Our target was a FecR protein domain-containing protein from Alphaproteobacteria: MVKQAQGFPAASVGIQVPVGRIAAGRSRWQTVLQARDTPMVYRLHAIDGLIVEVDGAARMIHADPGASVDVQAKKIRVKAATGSGGHVAQGWYVLVS

The starting design was a minibinder of 65 residues: SPLNQVMVLGQQAHRLKSAADTEAVRRRKREILASARGLEAQLGDDPTDRNYYRRVVAFIERATA

Modelled complex:
Amino acid sequence: MVKQAQGFPAASVGIQVPVGRIAAGRSRWQTVLQARDTPMVYRLHAIDGLIVEVDGAARMIHADPGASVDVQAKKIRVKAATGSGGHVAQGWYVLVS
Amino acid sequence: SPLNQVMVLGQQAHRLKSAADTEAVRRRKREILASARGLEAQLGDDPTDRNYYRRVVAFIERATA
């Protein structure tokens, strides 16, 4: 079991669905998945348009507003797509596997 | 947290977009939307959180239409 965020000790109960808010700026990456040795699958739900960096820019995905994309990767970062006008691009992510 | 809960409901709604159009699925879609709307009562007064919540509910409305 992957160690949980703050407030979950190593012996925490294992039944949960990890979710997280996306609130990404245009200039700054938000990390969804920090680098790991084994790929994870995340589903990204774009409320606003997002640019998704997969595995340290090995691949870039543009998720349009309202799109949902499954990403298998060792590292995932997101930022607001071009044209967000300084707004924070919103969405969320769910660990699938 | 009500924001985490509405995000989980959004994922559940998204999964039902491609489900067969059965009475059980339609009932579940209605339950998800009602649950999502019911979470508003648990929100505080932070306008950023309230705007985010509203946008996730709109996502759910589209997915359950």
């Amino acid at each position: 079991m992957v160690k949980q965020a703050q407030g979950f000790p190593a012996a925490s109960v294992g039944i949960q669905v990890p979710v997280g808010r996306i609130a990404a700026g245009r200039s700054r990456w938000q990390t969804v998945l920090q680098a790991r040795d084994t790929p994870m699958v995340y589903r990204l739900h774009a409320i606003d348009g997002l640019i998704v960096e997969v595995d340290g820019a090995a691949r870039m995905i543009h998720a349009d507003p309202g799109a949902s994309v499954d990403v298998q990767a060792k590292k995932i970062r997101v930022k607001a797509a071009t044209g967000s006008g300084g707004h924070v691009a919103q969405g969320w992510y769910v660990l699938v596997s | 947290s009500p924001l985490n809960q509405v995000m989980v409901l959004g994922q559940q709604a998204h999964r039902l977009k491609s489900a067969a159009d059965t009475e059980a699925v339609r009932r579940r879609k209605r339950e998800i939307l009602a649950s999502a709307r019911g979470l508003e009562a648990q929100l505080g007064d932070d306008p950023t959180d309230r705007n985010y919540y509203r946008r996730v509910v709109a996502f759910i409305e589209r997915a359950t239409a």

The site lay mostly on the target's strands, around Trp92, with positive charges at Arg21 and Arg43 and a negative one on a loop at Asp48. The binder met it with its first and third helices. Every structure and outcome here was computed, and none was measured. Each trial was made on, and compared with, the best design so far, which I will call the reference.

We began with N51Y in the third helix, where the binder's Asn51 only grazed the target's Gln90. Predicted binding was far weaker. The variant could not be placed on the target with confidence, so we can only suspect that the aromatic ring was too bulky for this spot.

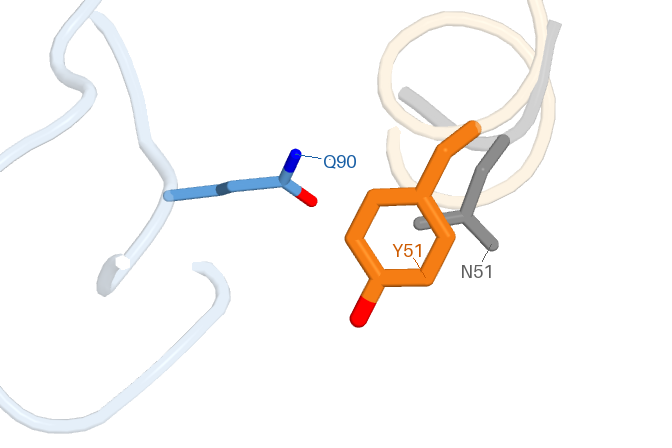
N51Y is laid onto the reference pose near the target's Gln90, with the old side chain gray, the new one orange and target residues blue. The close-ups each come from a single predicted structure, whose polar contacts are dashed; the text follows the consensus of the predictions, so the two can differ.

One turn along came R55W. The binder's Arg55 had rested against the target's Ile47, formed a salt bridge with its Asp48 and hydrogen-bonded to its Gln90. The edit was predicted to diminish binding. No reliable pose emerged, but a neutral ring cannot form a salt bridge, which may have been the cost.

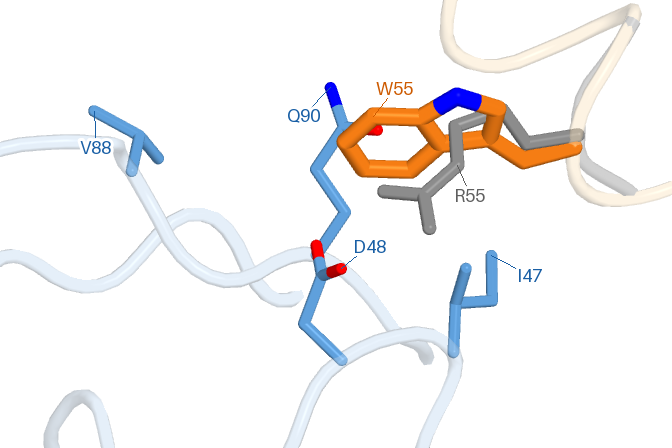
R55W is overlaid on the reference pose beside the target's Ile47, Asp48 and Gln90.

In the first helix, H14T replaced a histidine that touched the target's His45 and Ser68 and hydrogen-bonded to the serine. This variant came out ahead in the prediction and became the reference. Thr14 kept only the contact with His45, so the contacts did not explain the gain. Perhaps a smaller side chain let the helix settle more comfortably.

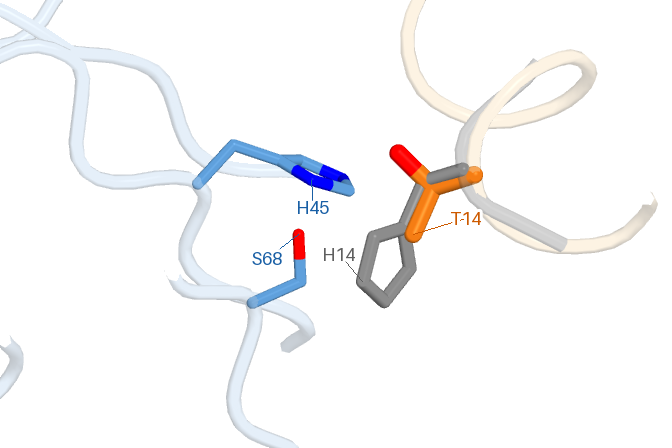
H14T is shown with the target's His45 and Ser68, the old binder laid onto the new pose.

Next was L3M+F59Y. The binder's Leu3 had brushed the target's Arg21, while Phe59 lay against the target's Gly66 and Trp92. Predicted binding was about the same, and neither edit was kept. Met3 still hardly reached Arg21. Tyr59 retained the ring's contacts, added the target's His45 and Ile47, and hydrogen-bonded to His45 and the Gly66 backbone. A hydroxyl must give up water to make such bonds, so the exchange may have been roughly even.

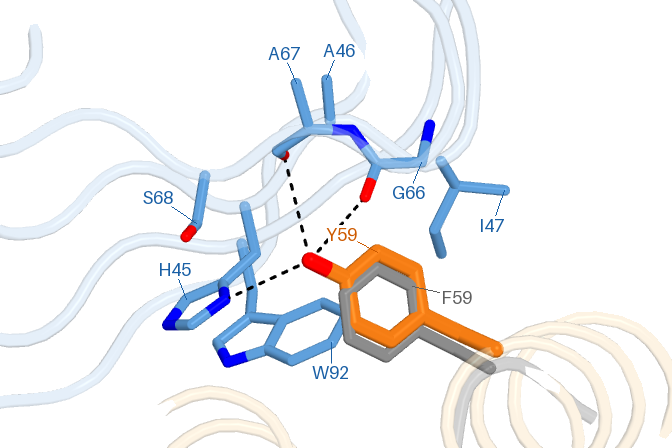
F59Y appears among the target's His45, Ile47, Gly66 and Trp92.

G10A added a single methyl group to the first helix, where Gly10 made glancing contact with the target's Trp92. The variant was expected to be a much weaker binder. It had no trustworthy pose to inspect. Alanine normally suits a helix better than glycine does, so a plausible inference is that the helix passed too close to Trp92 to leave room for a side chain.

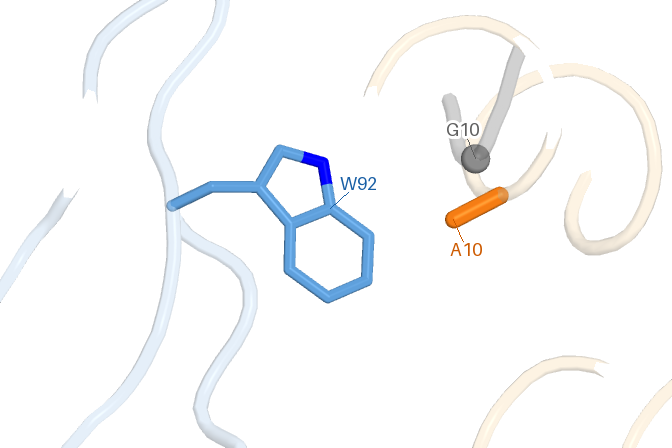
G10A is shown next to the target's Trp92.

F59Y was then tried alone, again replacing the ring that lay on the target's Gly66 and Trp92. It came out about level in the prediction, and Phe59 stayed. The tyrosine hydrogen-bonded to the target's His45 and, this time, its Ala67 backbone. With the edit isolated, the extra bonds still brought no clear benefit, consistent with their merely replacing bonds to water.

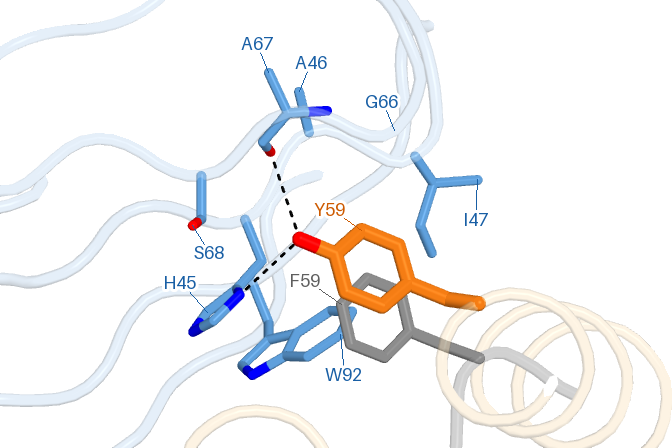
F59Y is drawn with the target's His45, Gly66, Ala67 and Trp92.

T48D+N51Q changed two third-helix residues at the fringe of the interface, Thr48 just reaching the target's Arg21 and Asn51 its Gln90. The pair was predicted to boost binding, and both edits entered the reference. The binder's new Asp48 made a backbone hydrogen bond with Arg21, and Gln51 hydrogen-bonded to Gln90. Glutamine may have supplied extra reach without the bulk of tyrosine, and an acid should suit the neighborhood of an arginine, but neither edit could be credited alone.

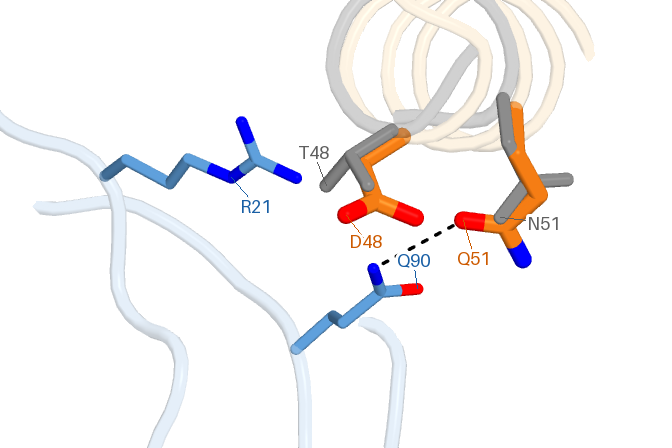
T48D+N51Q is shown with the target's Arg21 and Gln90.

Back in the first helix, Q11R replaced a glutamine nestled against the target's Arg43, His45 and Val94. This edit was expected to reduce affinity sharply. Arg11 touched the target's Val94 and Val96 but brought its positive charge close to Arg43, and the hydrogen bonds from the binder's Asp48 and Gln51 disappeared. Repulsion probably unsettled the binder well beyond the edited position.

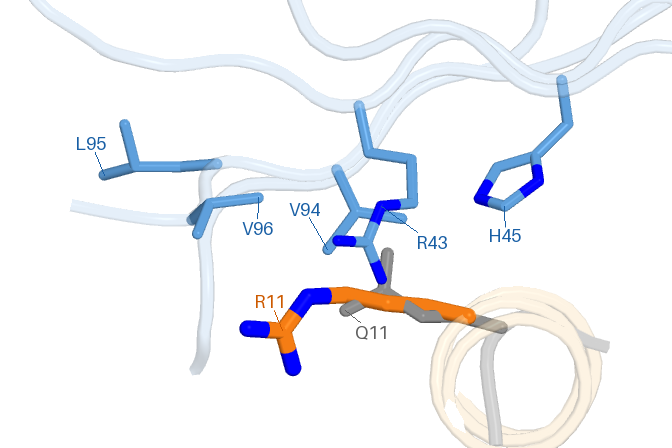
Q11R appears alongside the target's Arg43, His45, Val94 and Val96.

R55E reversed the charge of the arginine that engaged the target's Ile47, Asp48 and Gln90. The variant came out far behind in the prediction. Its placement was uncertain, but the likely trouble was an acid facing the target's Asp48, turning attraction into repulsion.

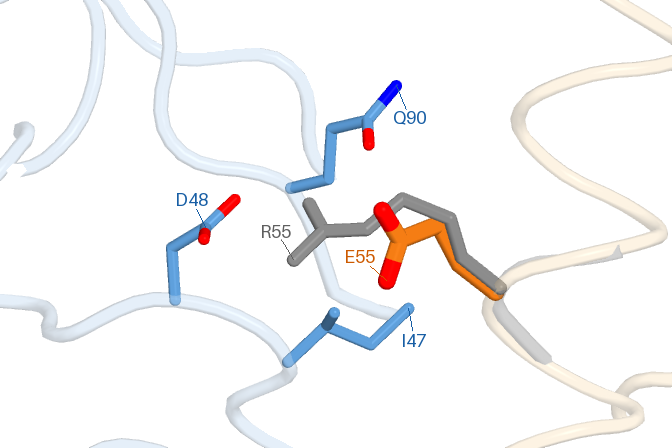
R55E is laid onto the reference pose by the target's Ile47, Asp48 and Gln90.

Then came M7I+F59Y. The binder's Met7 had stretched over the target's Val19, Gly20, Arg21 and Trp92, with a backbone hydrogen bond to Trp92, while Phe59 sat on the target's Gly66 and Trp92. Expected affinity was essentially unchanged, and the reference stood. Ile7 covered the same residues without the hydrogen bond, and Tyr59 touched the target's His45 and Trp92. The binder's Gln11 and Thr14 lost contact with His45, and Arg55 with the target's Ile47. The interface seemed to tolerate some rearrangement while hydrophobic side chains still covered Trp92.

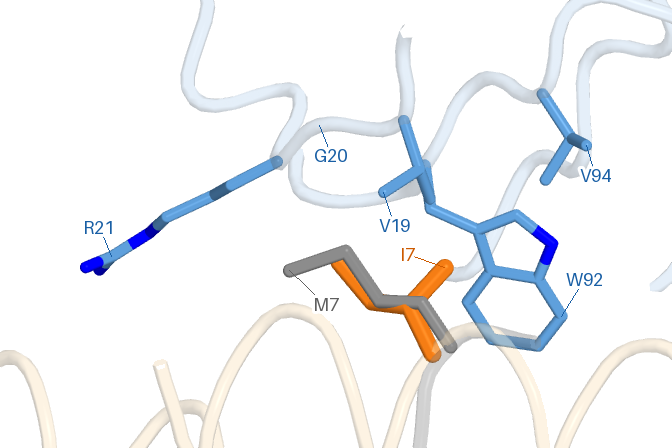
M7I is shown against the target's Val19, Gly20, Arg21 and Trp92.

R55K put a different positive side chain in place of the arginine that met the target's Ile47, Asp48 and Gln90. Predicted binding was weaker. Lys55 kept only the Ile47 contact. The binder's Gln51 also lost its hydrogen bond, and the binder's Asp48 traded its backbone bond for a salt bridge to the target's Arg21, taking over from the binder's Asp49. Charge alone was apparently insufficient, perhaps because arginine's broad, forked tip could engage Asp48 and Gln90 on the target at once.

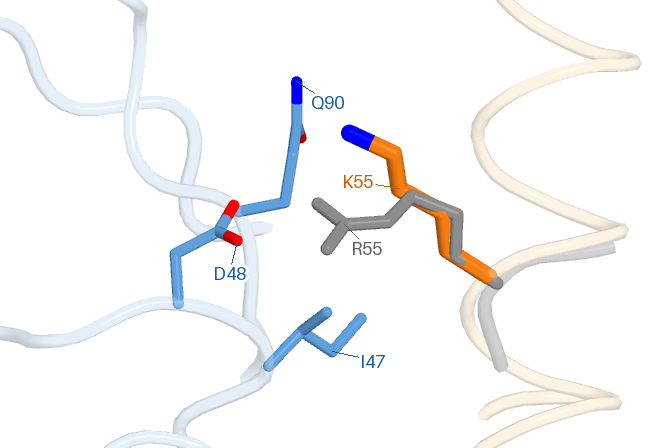
R55K is drawn beside the target's Ile47, Asp48 and Gln90.

Near the start of the first helix, N4M replaced an asparagine that only skimmed the target's Val19 in the reference. The prediction showed no real change, and the edit was not kept. Met4 lay against the target's Lys3, a contact probably too peripheral to matter.

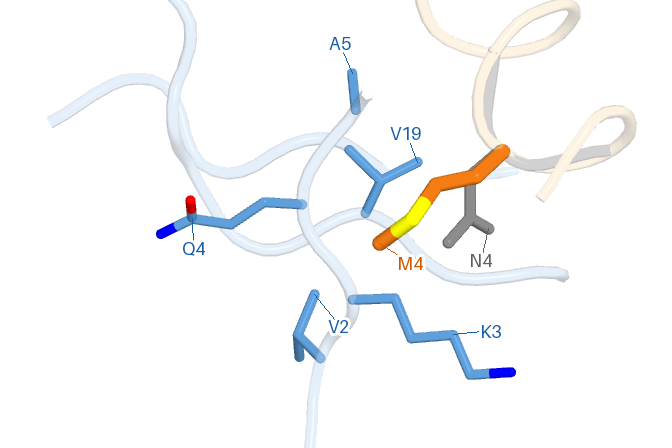
N4M is shown with the target's Lys3 and Val19, the old binder laid onto the new pose.

N4E put an acid in place of that same asparagine, with its light touch on the target's Val19. This variant was expected to bind about as well as the reference, so Asn4 remained. Glu4 rested on Val19. With amide, hydrophobic and acidic side chains faring alike, this position seemed to contribute little.

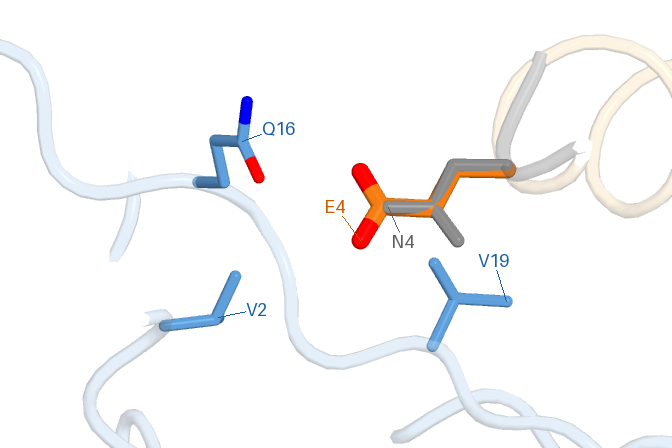
N4E appears near the target's Val2, Gln16 and Val19.

R55S put a small polar residue where arginine had reached the target's Ile47, Asp48 and Gln90. It was predicted to diminish binding greatly. Ser55 still touched Ile47, but the salt bridge and hydrogen bond were gone, as were the hydrogen bonds from the binder's Asp48 and Gln51. A new salt bridge from the binder's Asp48 to the target's Arg21, and a contact from Phe59 to Ile47, did not compensate. Serine presumably lacked both the reach and the charge.

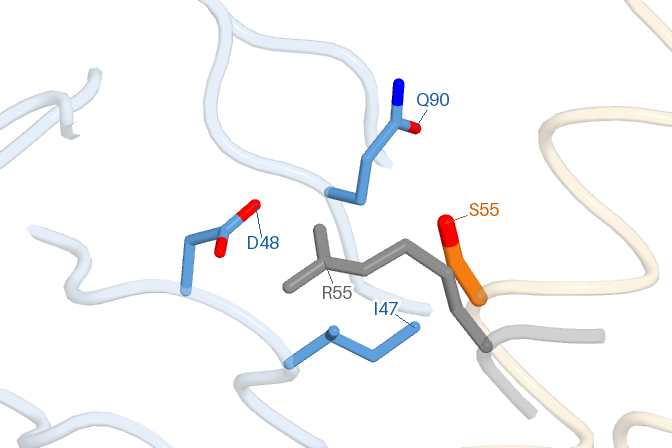
R55S is shown facing the target's Ile47, Asp48 and Gln90.

R55H+V56G changed both the arginine that contacted the target's Ile47, Asp48 and Gln90 and the neighboring valine that leaned on its Trp92. Predicted binding was much weaker, and no dependable pose was found. Histidine is shorter than arginine and mostly neutral, while glycine removes hydrophobic surface and tends to loosen a helix. Either edit, or both, could have been responsible.

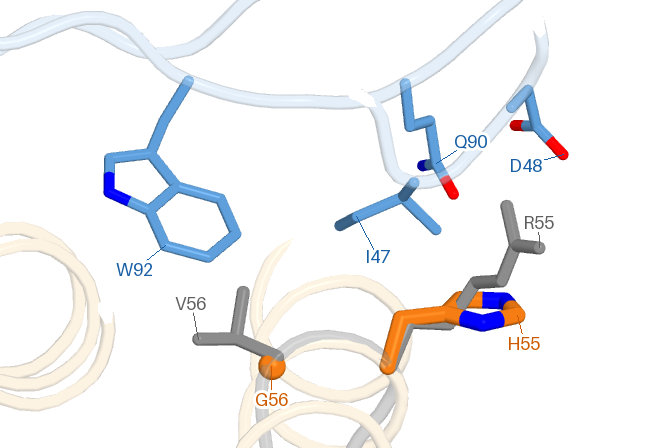
R55H+V56G is overlaid on the reference pose with the target's Ile47, Asp48, Gln90 and Trp92.

Q11D placed a short acid where the binder's Gln11 lay against the target's Arg43, His45 and Val94. The edit was expected to enhance affinity greatly, and the variant became the reference. Asp11 kept those contacts and added a salt bridge to Arg43 and a hydrogen bond to His45. The binder's Arg15 also settled against Arg43, and its Phe59 against His45. Taken with Q11R, this suggested that position 11 responded to the charge of Arg43, favoring an acid and penalizing a base.

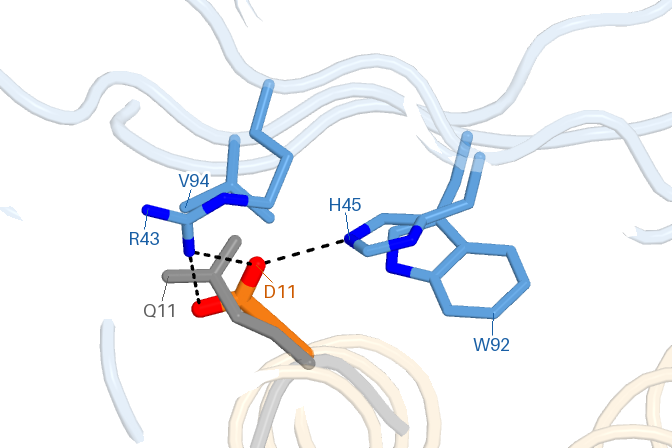
Q11D is drawn among the target's Arg43, His45, Trp92 and Val94.

The best design overall therefore carried Q11D+H14T+T48D+N51Q. It had a confidently modelled interface and was expected to be a far stronger binder than the start.

Here is its sequence: SPLNQVMVLGDQATRLKSAADTEAVRRRKREILASARGLEAQLGDDPDDRQYYRRVVAFIERATA

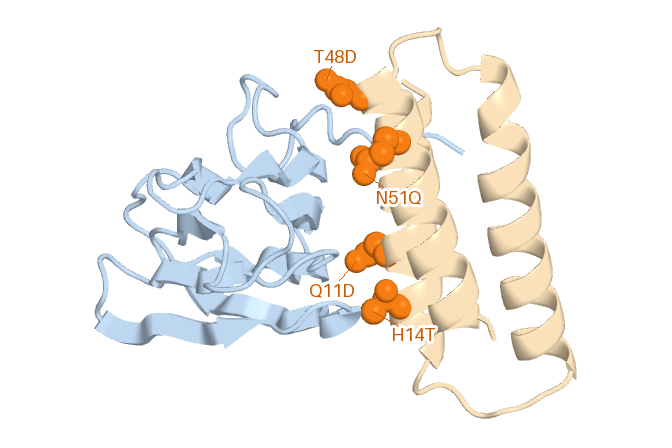
The whole final complex is shown with the target pale blue, the binder pale orange and the side chains that differ from the start as orange spheres.

So what did this target want from a binder? The predictions favored complementary charges on both helices: aspartate at position 11, facing the target's Arg43 and His45, and arginine at position 55, spanning its Ile47, Asp48 and Gln90. They preferred threonine to histidine at position 14, and favored the binder's Asp48 and Gln51 as a pair.

In the best model, the binder's Met7, Val56 and Phe59 covered the target's Trp92, suggesting that these positions should stay hydrophobic. The binder's Asp49 paired with the target's Arg21, and its Tyr52 hydrogen-bonded to the backbone of the target's Gly91, though neither was varied.

The predictions argued against replacing the binder's Arg55, even with lysine, and against a positive charge at position 11, tyrosine at 51, or so much as a methyl group on Gly10. They were largely indifferent to the edits at position 4 and to a hydroxyl on Phe59, so an added contact did not by itself mean stronger predicted binding.